# Reading an antibody interface, one variant at a time

The target, a mobile element protein from Rhizobiaceae (possibly a single domain of it): MEAVTLVLTVCLLSAPERCQEEILRLEDTGSVTQCMFRSVMYIAAWSEQHPALRVKKWHCKLPDIGRTI

The starting antibody Fv: VH: QVQLQESGPGLVKPSETLSLTCTVSGFSVSTSSVHWVRQAPGKGLEWLGVIYKSVLKIYNTPFTSRLTISVDTSKNQFSLKLSSVTAADTAVYYCARTERGGIDHWGQGTLVTVSS VL: EIVLTQSPDFQSVTPKEKVTITCRASQSVFGQLHWYQQKPDQSPKLLIKHASTLESGIPSRFSGSGSGTDFTLTINSLEAEDAATYYCQQNFSTLFTFGQGTKLEIK

In silico complex, binder last:
Amino acid sequence: MEAVTLVLTVCLLSAPERCQEEILRLEDTGSVTQCMFRSVMYIAAWSEQHPALRVKKWHCKLPDIGRTI
Amino acid sequence: QVQLQESGPGLVKPSETLSLTCTVSGFSVSTSSVHWVRQAPGKGLEWLGVIYKSVLKIYNTPFTSRLTISVDTSKNQFSLKLSSVTAADTAVYYCARTERGGIDHWGQGTLVTVSS
Amino acid sequence: EIVLTQSPDFQSVTPKEKVTITCRASQSVFGQLHWYQQKPDQSPKLLIKHASTLESGIPSRFSGSGSGTDFTLTINSLEAEDAATYYCQQNFSTLFTFGQGTKLEIK
């Protein structure tokens, strides 16, 4: 089963133009829709551990082997 | 007083499953981020995985197929199962907690030896 | 994966001298870099969190600096009890990583 990827763009609160991507491979996630639901929980948990950073945007994507749909 | 304590068998046979429990006091596993970290004899620290708030589990990439971290909120415990062990899995295993950054509390560690 | 590379791997140091240990990250971890001390047969102990914040109960001779990719742990006047292995660790990524460690011995 291929793992769906959650991609986060995270930025410093003190310098919002300073951003970087974080890529998370979600095990046991078979669809982009399921990834979207789980991402809310992950983003909340991640944000608690990173009080000086915020998630500016995020998206789920399929593995590298091809285009979506 | 935050305390974490590892328990489980010190000897495991190759190909079997390594199983450890961390009993915690002074905080709740259901509201915290708790981790497993190991250290092979004479080697550095290796992070195995985390469970956030008893809900979200993230495992280090080499272990995604063999590792399970679980929580028992009624006993305030969390556990590690590592399947199909080899001699390379011989290490001191630590359970640990983060609150808002660094890993601020560690158990005392337990040595697990994988040997026939 | 974010790789943390420490320098040096090993250092033999005279008491009361200043010691500097570096940690370089393969990509920016911003300020999400922490330092630990581990004495033989003991659990790691958190020294510095978020690059520069001294943990409660840690002697003021320890300090940390840096951000992004380059970080430094400094011991300003080395004491005999500071003989230990020191690790950096990042939690910017959900996949936590540790540096390989720096062992300090006292001459």
């Amino acid at each position: 089963m291929e793992a769906v990827t959650l991609v986060l763009t995270v930025c410093l609160l003190s310098a919002p133009e300073r951003c970087q991507e974080e890529i998370l491979r979600l095990e046991d996630t078979g669809s982009v829709t399921q990834c979207m639901f789980r991402s809310v929980m992950y983003i909340a948990a991640w944000s608690e551990q990173h009080p000086a950073l915020r998630v500016k945007k995020w998206h789920c994507k399929l593995p590298d082997i091809g285009r979506t749909i | 007083q935050v305390q974490l304590q590892e328990s489980g068998p010190g000897l495991v046979k190759p190909s079997e499953t390594l199983s450890l429990t961390c009993t915690v006091s002074g905080f709740s596993v259901s509201t915290s981020s708790v981790h497993w970290v190991r250290q092979a004899p004479g080697k550095g620290l290796e992070w195995l995985g985390v469970i956030y708030k008893s809900v979200l589990k993230i495992y280090n990439t080499p272990f995604t197929s063999r590792l399970t971290i679980s929580v028992d909120t009624s006993k305030n415990q969390f556990s590690l199962k590592l399947s199909s062990v080899t001699a390379a899995d011989t290490a001191v295993y630590y359970c640990a907690r983060t609150e808002r950054g660094g890993i601020d509390h560690w158990g005392q560690g337990t040595l697990v030896t994988v040997s026939s | 994966e974010i790789v943390l590379t420490q320098s040096p791997d090993f250092q033999s140091v005279t008491p009361k001298e200043k010691v500097t240990i570096t940690c370089r990250a393969s990509q920016s971890v911003f300020g999400q870099l922490h330092w630990y001390q581990q004495k033989p047969d003991q659990s790691p102990k958190l020294l510095i969190k978020h690059a520069s914040t001294l943990e409660s109960g840690i002697p003021s001779r320890f300090s940390g600096s840096g951000s992004g990719t380059d970080f430094t742990l400094t011991i300003n006047s080395l004491e005999a009890e500071d003989a230990a292995t020191y690790y950096c660790q990042q939690n910017f990524s959900t996949l936590f990583t540790f540096g390989q460690g720096t062992k300090l011995e006292i001459k």

The site spans a helical face, including Met41, Tyr42, Ala45, Trp46, Glu48 and Gln49, the loop after it at His50, and strands bearing Leu12, Gln20, Glu22, Leu24 and Leu53. At the start, the heavy chain mainly meets the helix and the light chain mainly meets the strands.

Antibody residues carry H: for heavy or L: for light and are numbered sequentially along each chain; target residues have no prefix. All structures and binding outcomes here are computed rather than measured.

## 1. H:p.Arg100Met

Is this variant a better binder than the start, a worse one, or equivalent?

Prediction: Equivalent, so the start remains the running best.

In CDR-H3, H:Arg100 only grazes Glu48, Gln49 and Pro51, while methionine rests against Pro51. The positive charge seems to contribute little here.

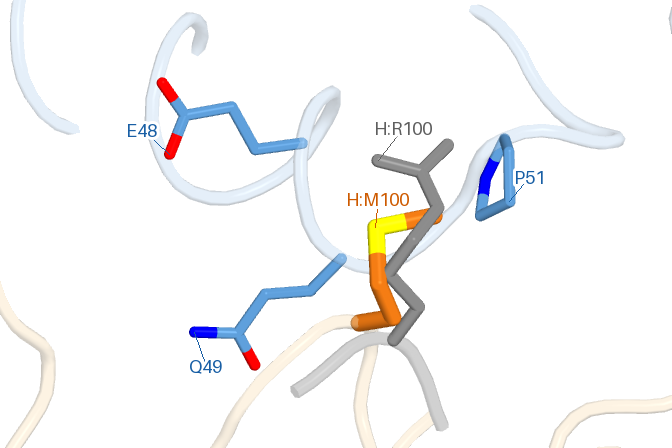
H:p.Arg100Met, with the old side chain gray, the new one orange, and target Glu48, Gln49 and Pro51 blue. Throughout, dashed lines are the polar contacts of just the one model drawn; some don't hold up in repeat predictions, and the text doesn't count them.

## 2. H:p.Tyr52Phe + L:p.Thr94Arg

Does this pair compromise binding relative to the running best?

Prediction: Yes, it compromises it, and the pair is dropped.

H:Tyr52 in CDR-H2 lies against Ala45 and Gln49. L:Thr94 in CDR-L3 touches Leu24 and makes a backbone hydrogen bond to Glu22. The variant cannot be placed reliably on the target, so contacts cannot tell us whether the missing tyrosine hydroxyl or the bulky arginine is responsible.

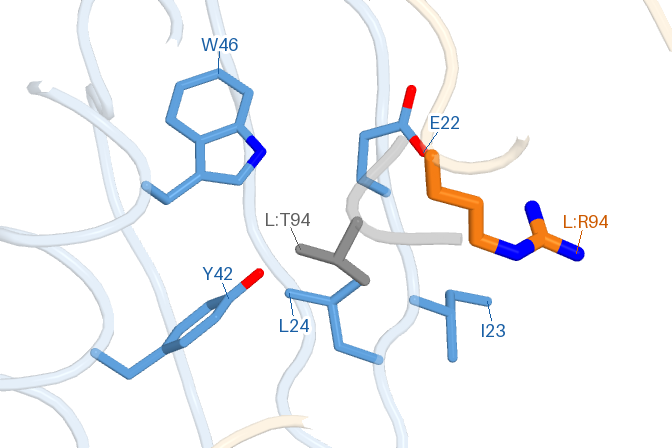
L:p.Thr94Arg with target Glu22, Leu24 and Trp46.

## 3. L:p.Ser28Lys + L:p.Phe92Met

Should these mutations be avoided?

Prediction: Not necessarily; together they are neutral, and the running best stands.

In CDR-L1, L:Ser28 makes a backbone hydrogen bond to Gln20, whereas lysine brings a like charge near Arg18. In CDR-L3, methionine keeps the phenylalanine's contacts with Gln20 and Leu53 and trades Val10 for Glu22. A flexible hydrophobic chain appears able to stand in for the ring.

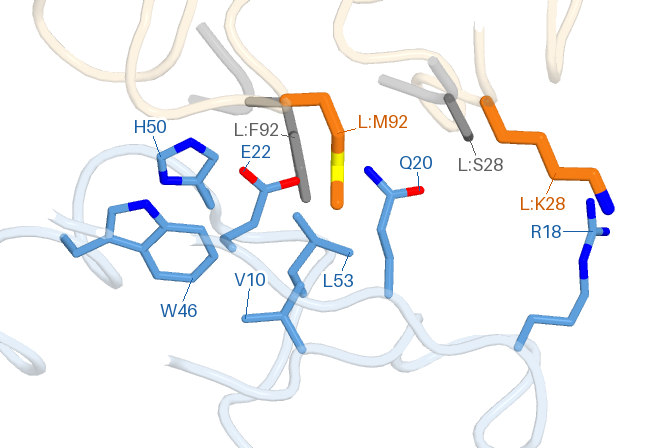
L:p.Ser28Lys + L:p.Phe92Met with target Arg18, Gln20, Glu22 and Leu53.

## 4. L:p.Phe30Tyr

Evaluate this mutation: better binder, worse binder, or equivalent?

Prediction: Better binder, and the new running best.

L:Phe30 in CDR-L1 touches Leu12, Arg18, Cys19, Gln20 and Leu53; tyrosine keeps only Leu12. The pose shifts, however: L:Gln32 and L:Asn91 release His50, H:Tyr52 takes it up, and H:Leu56 reaches Leu24 and Trp46. The benefit may come from this reseating more than from the added hydroxyl directly.

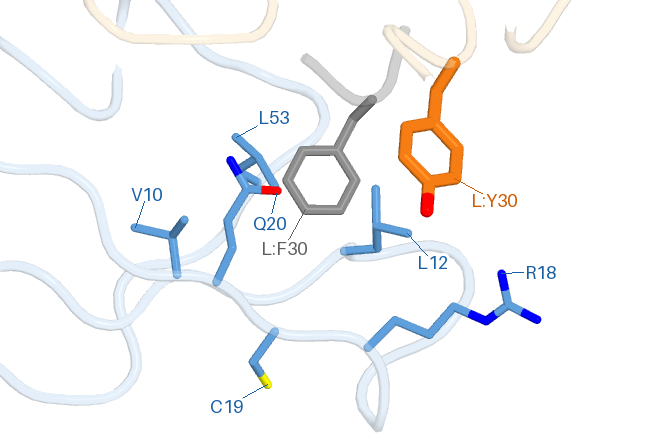
L:p.Phe30Tyr with target Leu12, Arg18, Gln20 and Leu53.

## 5. H:p.Lys53Ala

Does this mutation compromise binding relative to the running best?

Prediction: Yes, binding weakens, so lysine stays.

H:Lys53 in CDR-H2 forms a salt bridge with Glu48, while the short, uncharged alanine makes no lasting contact. The bridge from H:Lys57 to Asp28 also disappears. The combined loss of contact with these acidic residues probably explains the decline.

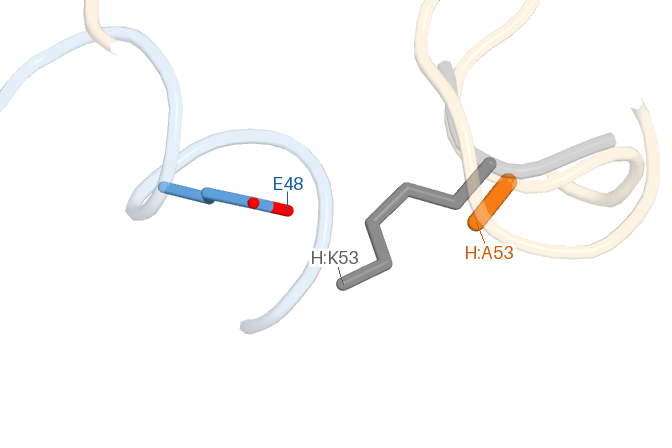
H:p.Lys53Ala with target Glu48.

## 6. L:p.Phe92Glu

Should this mutation be avoided?

Prediction: Yes, binding drops sharply, and phenylalanine is retained.

L:Phe92 now lies against Leu12 and Leu53; glutamate keeps only Leu53. Since methionine is tolerated here in variant 3, the likely problem is a charge on a hydrophobic patch, where a carboxylate sheds water without finding a partner.

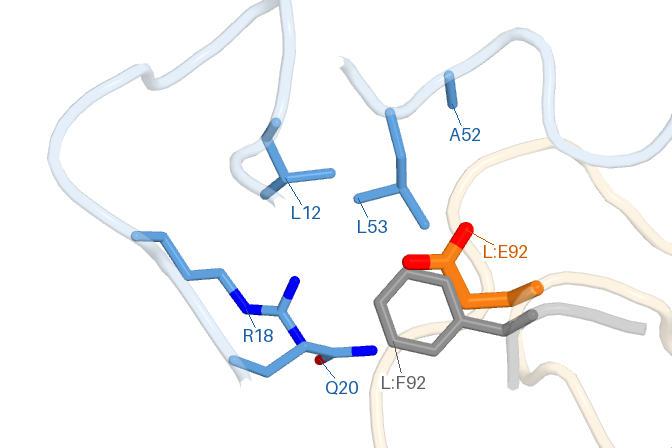
L:p.Phe92Glu with target Leu12, Ala52 and Leu53.

## 7. H:p.Lys53Arg + H:p.Val55Ile + H:p.Gly102Val

Evaluate this trio: better binder, worse binder, or equivalent?

Prediction: A far better binder, which becomes the running best.

In CDR-H2, arginine preserves the Glu48 salt bridge, isoleucine preserves the Met41 contact, and both larger side chains reach Ala45. H:Val102, like the glycine before it, has no stable target contact, but its CDR-H3 neighbours engage: H:Thr98 and the H:Gly101 backbone hydrogen-bond to Gln49, and H:Arg100 meets Pro51. Fuller coverage of the helix plausibly helps, though no single mutation can be credited.

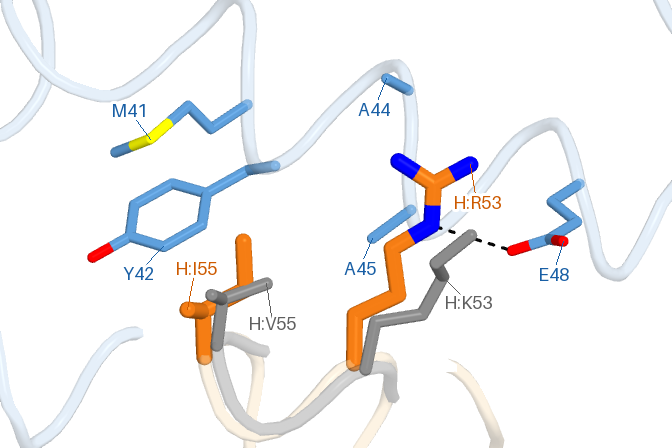
H:p.Lys53Arg + H:p.Val55Ile with target Met41, Ala45 and Glu48.

## 8. H:p.Lys57Tyr + H:p.Ile103Phe

Does this pair compromise binding relative to the running best?

Prediction: No, it's an improvement, and both mutations carry forward.

In CDR-H2, tyrosine gives up the lysine's salt bridge to Asp28 and merely brushes Arg25. In CDR-H3, neither H:Ile103 nor H:Phe103 holds the target. Elsewhere, hydrogen bonds form from H:Tyr52 to His50, L:Tyr30 to Arg18 and L:Asn91 to the Gln49 backbone, while H:Ser33 loses its bond to Gln49. The gain looks indirect and could stem from either mutation.

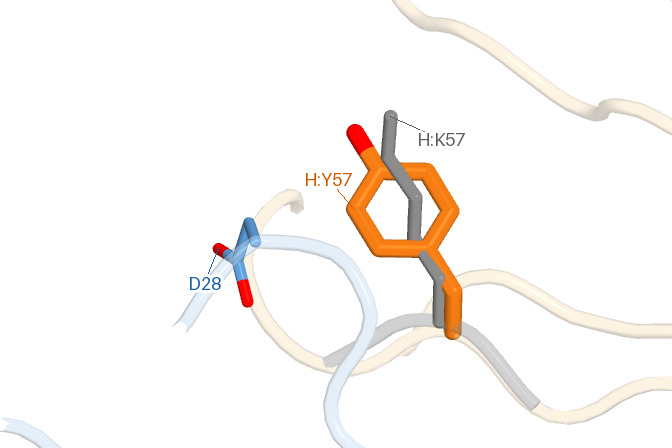
H:p.Lys57Tyr with target Asp28.

## 9. H:p.Ser33His

Should this mutation be avoided?

Prediction: Not necessarily; it's neutral, and serine stays.

H:Ser33 in CDR-H1 touches Gln49. The larger histidine hydrogen-bonds to Glu48 and Gln49, but H:Arg53 loses its packing against Glu48, and H:Tyr59 leaves Glu27. Gains and losses may simply cancel.

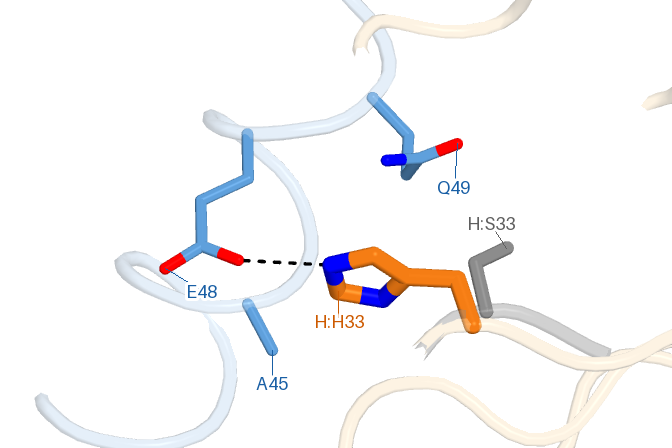
H:p.Ser33His with target Ala45, Glu48 and Gln49.

## 10. H:p.Tyr52Asn + L:p.Ser93Thr

Evaluate this pair: better binder, worse binder, or equivalent?

Prediction: Equivalent, leaving the running best unchanged.

H:Tyr52 spans Ala45, Trp46, Gln49 and His50; asparagine reaches only Ala45. In CDR-L3, threonine keeps the serine's backbone bond to His50 and adds contact with Glu22. The H:Arg53 salt bridge is lost, but new hydrogen bonds from H:Ser33 to Gln49 and the H:Arg100 backbone to Glu48 may compensate.

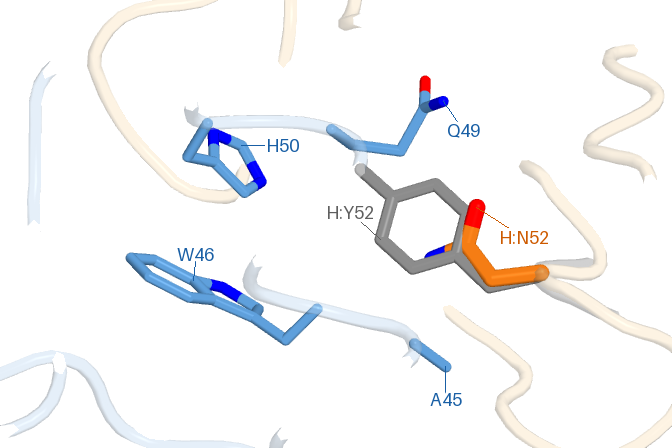
H:p.Tyr52Asn with target Ala45, Trp46, Gln49 and His50.

## 11. H:p.Arg100Met + L:p.Phe92Ser + L:p.Thr94Gln

Does this trio compromise binding relative to the running best?

Prediction: Yes, severely, and none of it is kept.

Methionine retains the Pro51 contact. Serine only skims the surface where L:Phe92 covers Leu12, Ala52 and Leu53. Glutamine keeps the backbone bond to Glu22 but exchanges threonine's side-chain bonds to Glu22 and Trp46 for contacts with Ile23 and Leu24. Variant 6 makes the uncovered hydrophobic patch a reasonable suspect, although these mutations are not separated.

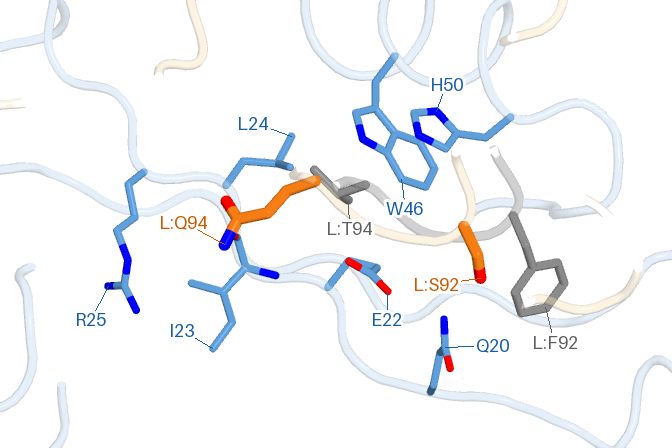
L:p.Phe92Ser + L:p.Thr94Gln with target Glu22, Ile23, Leu24 and Trp46.

## 12. H:p.Tyr52Met + H:p.Thr98Gly + L:p.Thr94Ser

Should this combination be avoided?

Prediction: Yes, binding drops, and the running best holds.

Methionine keeps Ala45 and Gln49 but lacks tyrosine's contacts with Trp46 and His50. Glycine removes the H:Thr98 hydrogen bond to Gln49. Serine, which still has a hydroxyl, preserves the L:Thr94 bonds to Glu22 and Trp46, so suspicion falls more on the heavy-chain mutations.

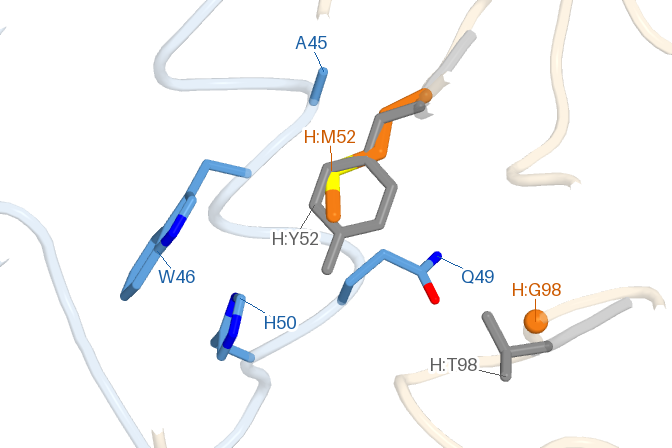
H:p.Tyr52Met + H:p.Thr98Gly with target Ala45, Trp46, Gln49 and His50.

## 13. H:p.Tyr52Met

Evaluate this mutation alone: better binder, worse binder, or equivalent?

Prediction: Equivalent, so tyrosine remains.

Methionine again gives up Trp46 and His50, and the H:Arg53 salt bridge lapses, while H:Ser33 bonds to Gln49 and H:Leu56 reaches Ala45. This suggests that the decline in variant 12 involves H:p.Thr98Gly, alone or in combination.

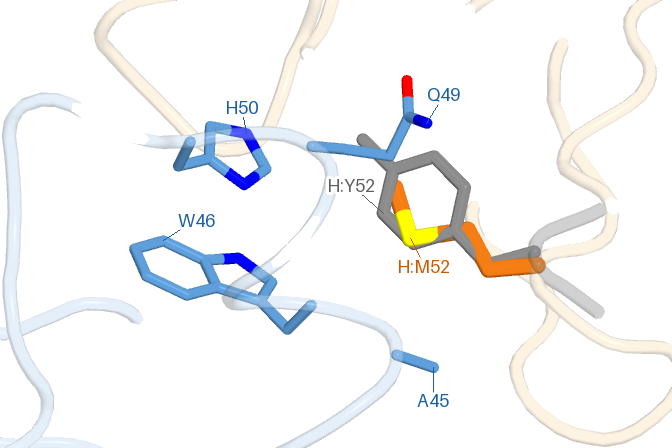
H:p.Tyr52Met with target Ala45, Trp46, Gln49 and His50.

## 14. H:p.Leu56Pro

Does this mutation compromise binding relative to the running best?

Prediction: Yes, by a wide margin, so leucine stays.

H:Leu56 in CDR-H2 nestles among Leu24, Tyr42 and Trp46, where strand meets helix. Proline makes only glancing contact with Arg25 through Asp28, and H:Arg53 lets go of Glu48. Proline probably both vacates a hydrophobic niche and distorts the loop with its constrained backbone.

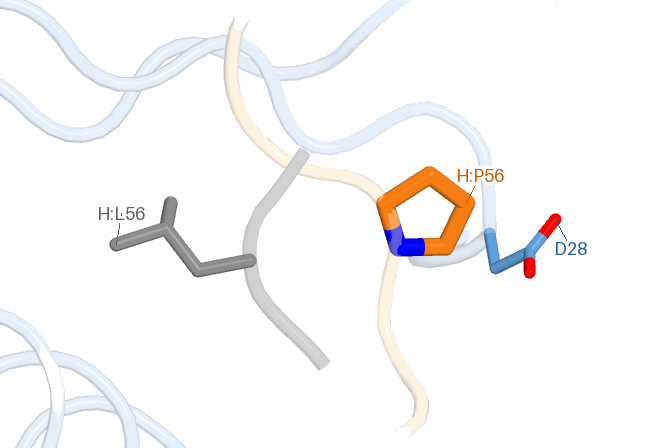
H:p.Leu56Pro with target Asp28, the old binder overlaid on the new pose.

## 15. H:p.Leu56Val + H:p.Arg100Leu + L:p.Phe96Leu

Should this combination be avoided?

Prediction: Yes, binding drops steeply, and the variant is set aside.

The shorter valine keeps Tyr42 but misses Leu24 and Trp46. H:Leu100 still meets Pro51, while in CDR-L3, leucine loses the L:Phe96 contact with His50. Hydrophobic character without sufficient reach appears inadequate, though the loss cannot be assigned to one mutation.

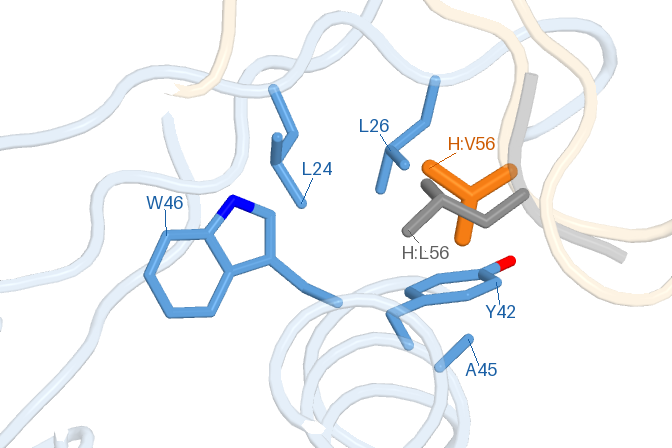
H:p.Leu56Val with target Leu24, Tyr42 and Trp46.

## What this target wants

The best design overall is variant 8, which has a confidently modelled interface and is predicted to bind far better than the start. It carries H:p.Lys53Arg + H:p.Val55Ile + H:p.Lys57Tyr + H:p.Gly102Val + H:p.Ile103Phe + L:p.Phe30Tyr.

Its sequence: VH: QVQLQESGPGLVKPSETLSLTCTVSGFSVSTSSVHWVRQAPGKGLEWLGVIYRSILYIYNTPFTSRLTISVDTSKNQFSLKLSSVTAADTAVYYCARTERGVFDHWGQGTLVTVSS VL: EIVLTQSPDFQSVTPKEKVTITCRASQSVYGQLHWYQQKPDQSPKLLIKHASTLESGIPSRFSGSGSGTDFTLTINSLEAEDAATYYCQQNFSTLFTFGQGTKLEIK

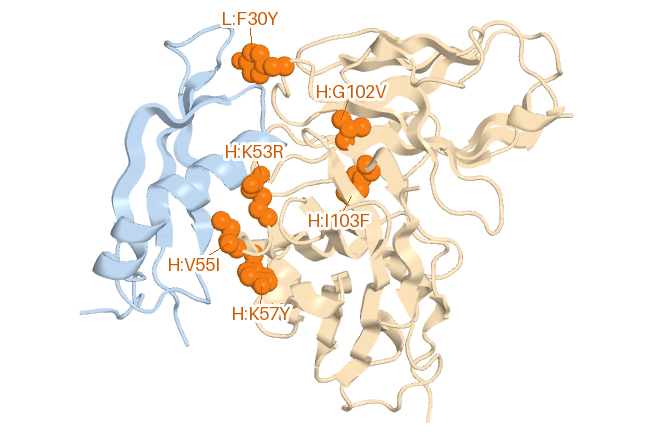
The final complex, with the target pale blue, the binder pale orange, and side chains that differ from the start as orange spheres.

The predictions favor sizeable hydrophobic side chains at H:Leu56, against Leu24, Tyr42 and Trp46, and at L:Phe92, against Leu12, Ala52 and Leu53. They also favor L:Tyr30 near Leu12 and Arg18, and apparently small hydroxyl side chains at H:Thr98, for Gln49, and L:Thr94, for Glu22 and Trp46.

Along the helix, the favored design has the long, basic H:Arg53 beside Glu48, although the salt bridge itself can lapse without evident cost, and the hydrophobic H:Ile55 beside Met41. These mutations, like those giving H:Tyr57, H:Val102 and H:Phe103, are supported only in groups. H:Ser33, H:Tyr52 and H:Arg100 each tolerate some substitution.

The predictions disfavor alanine in place of H:Arg53, proline in place of H:Leu56 and glutamate in place of L:Phe92. With less certainty, they also argue against shrinking either hydrophobic anchor.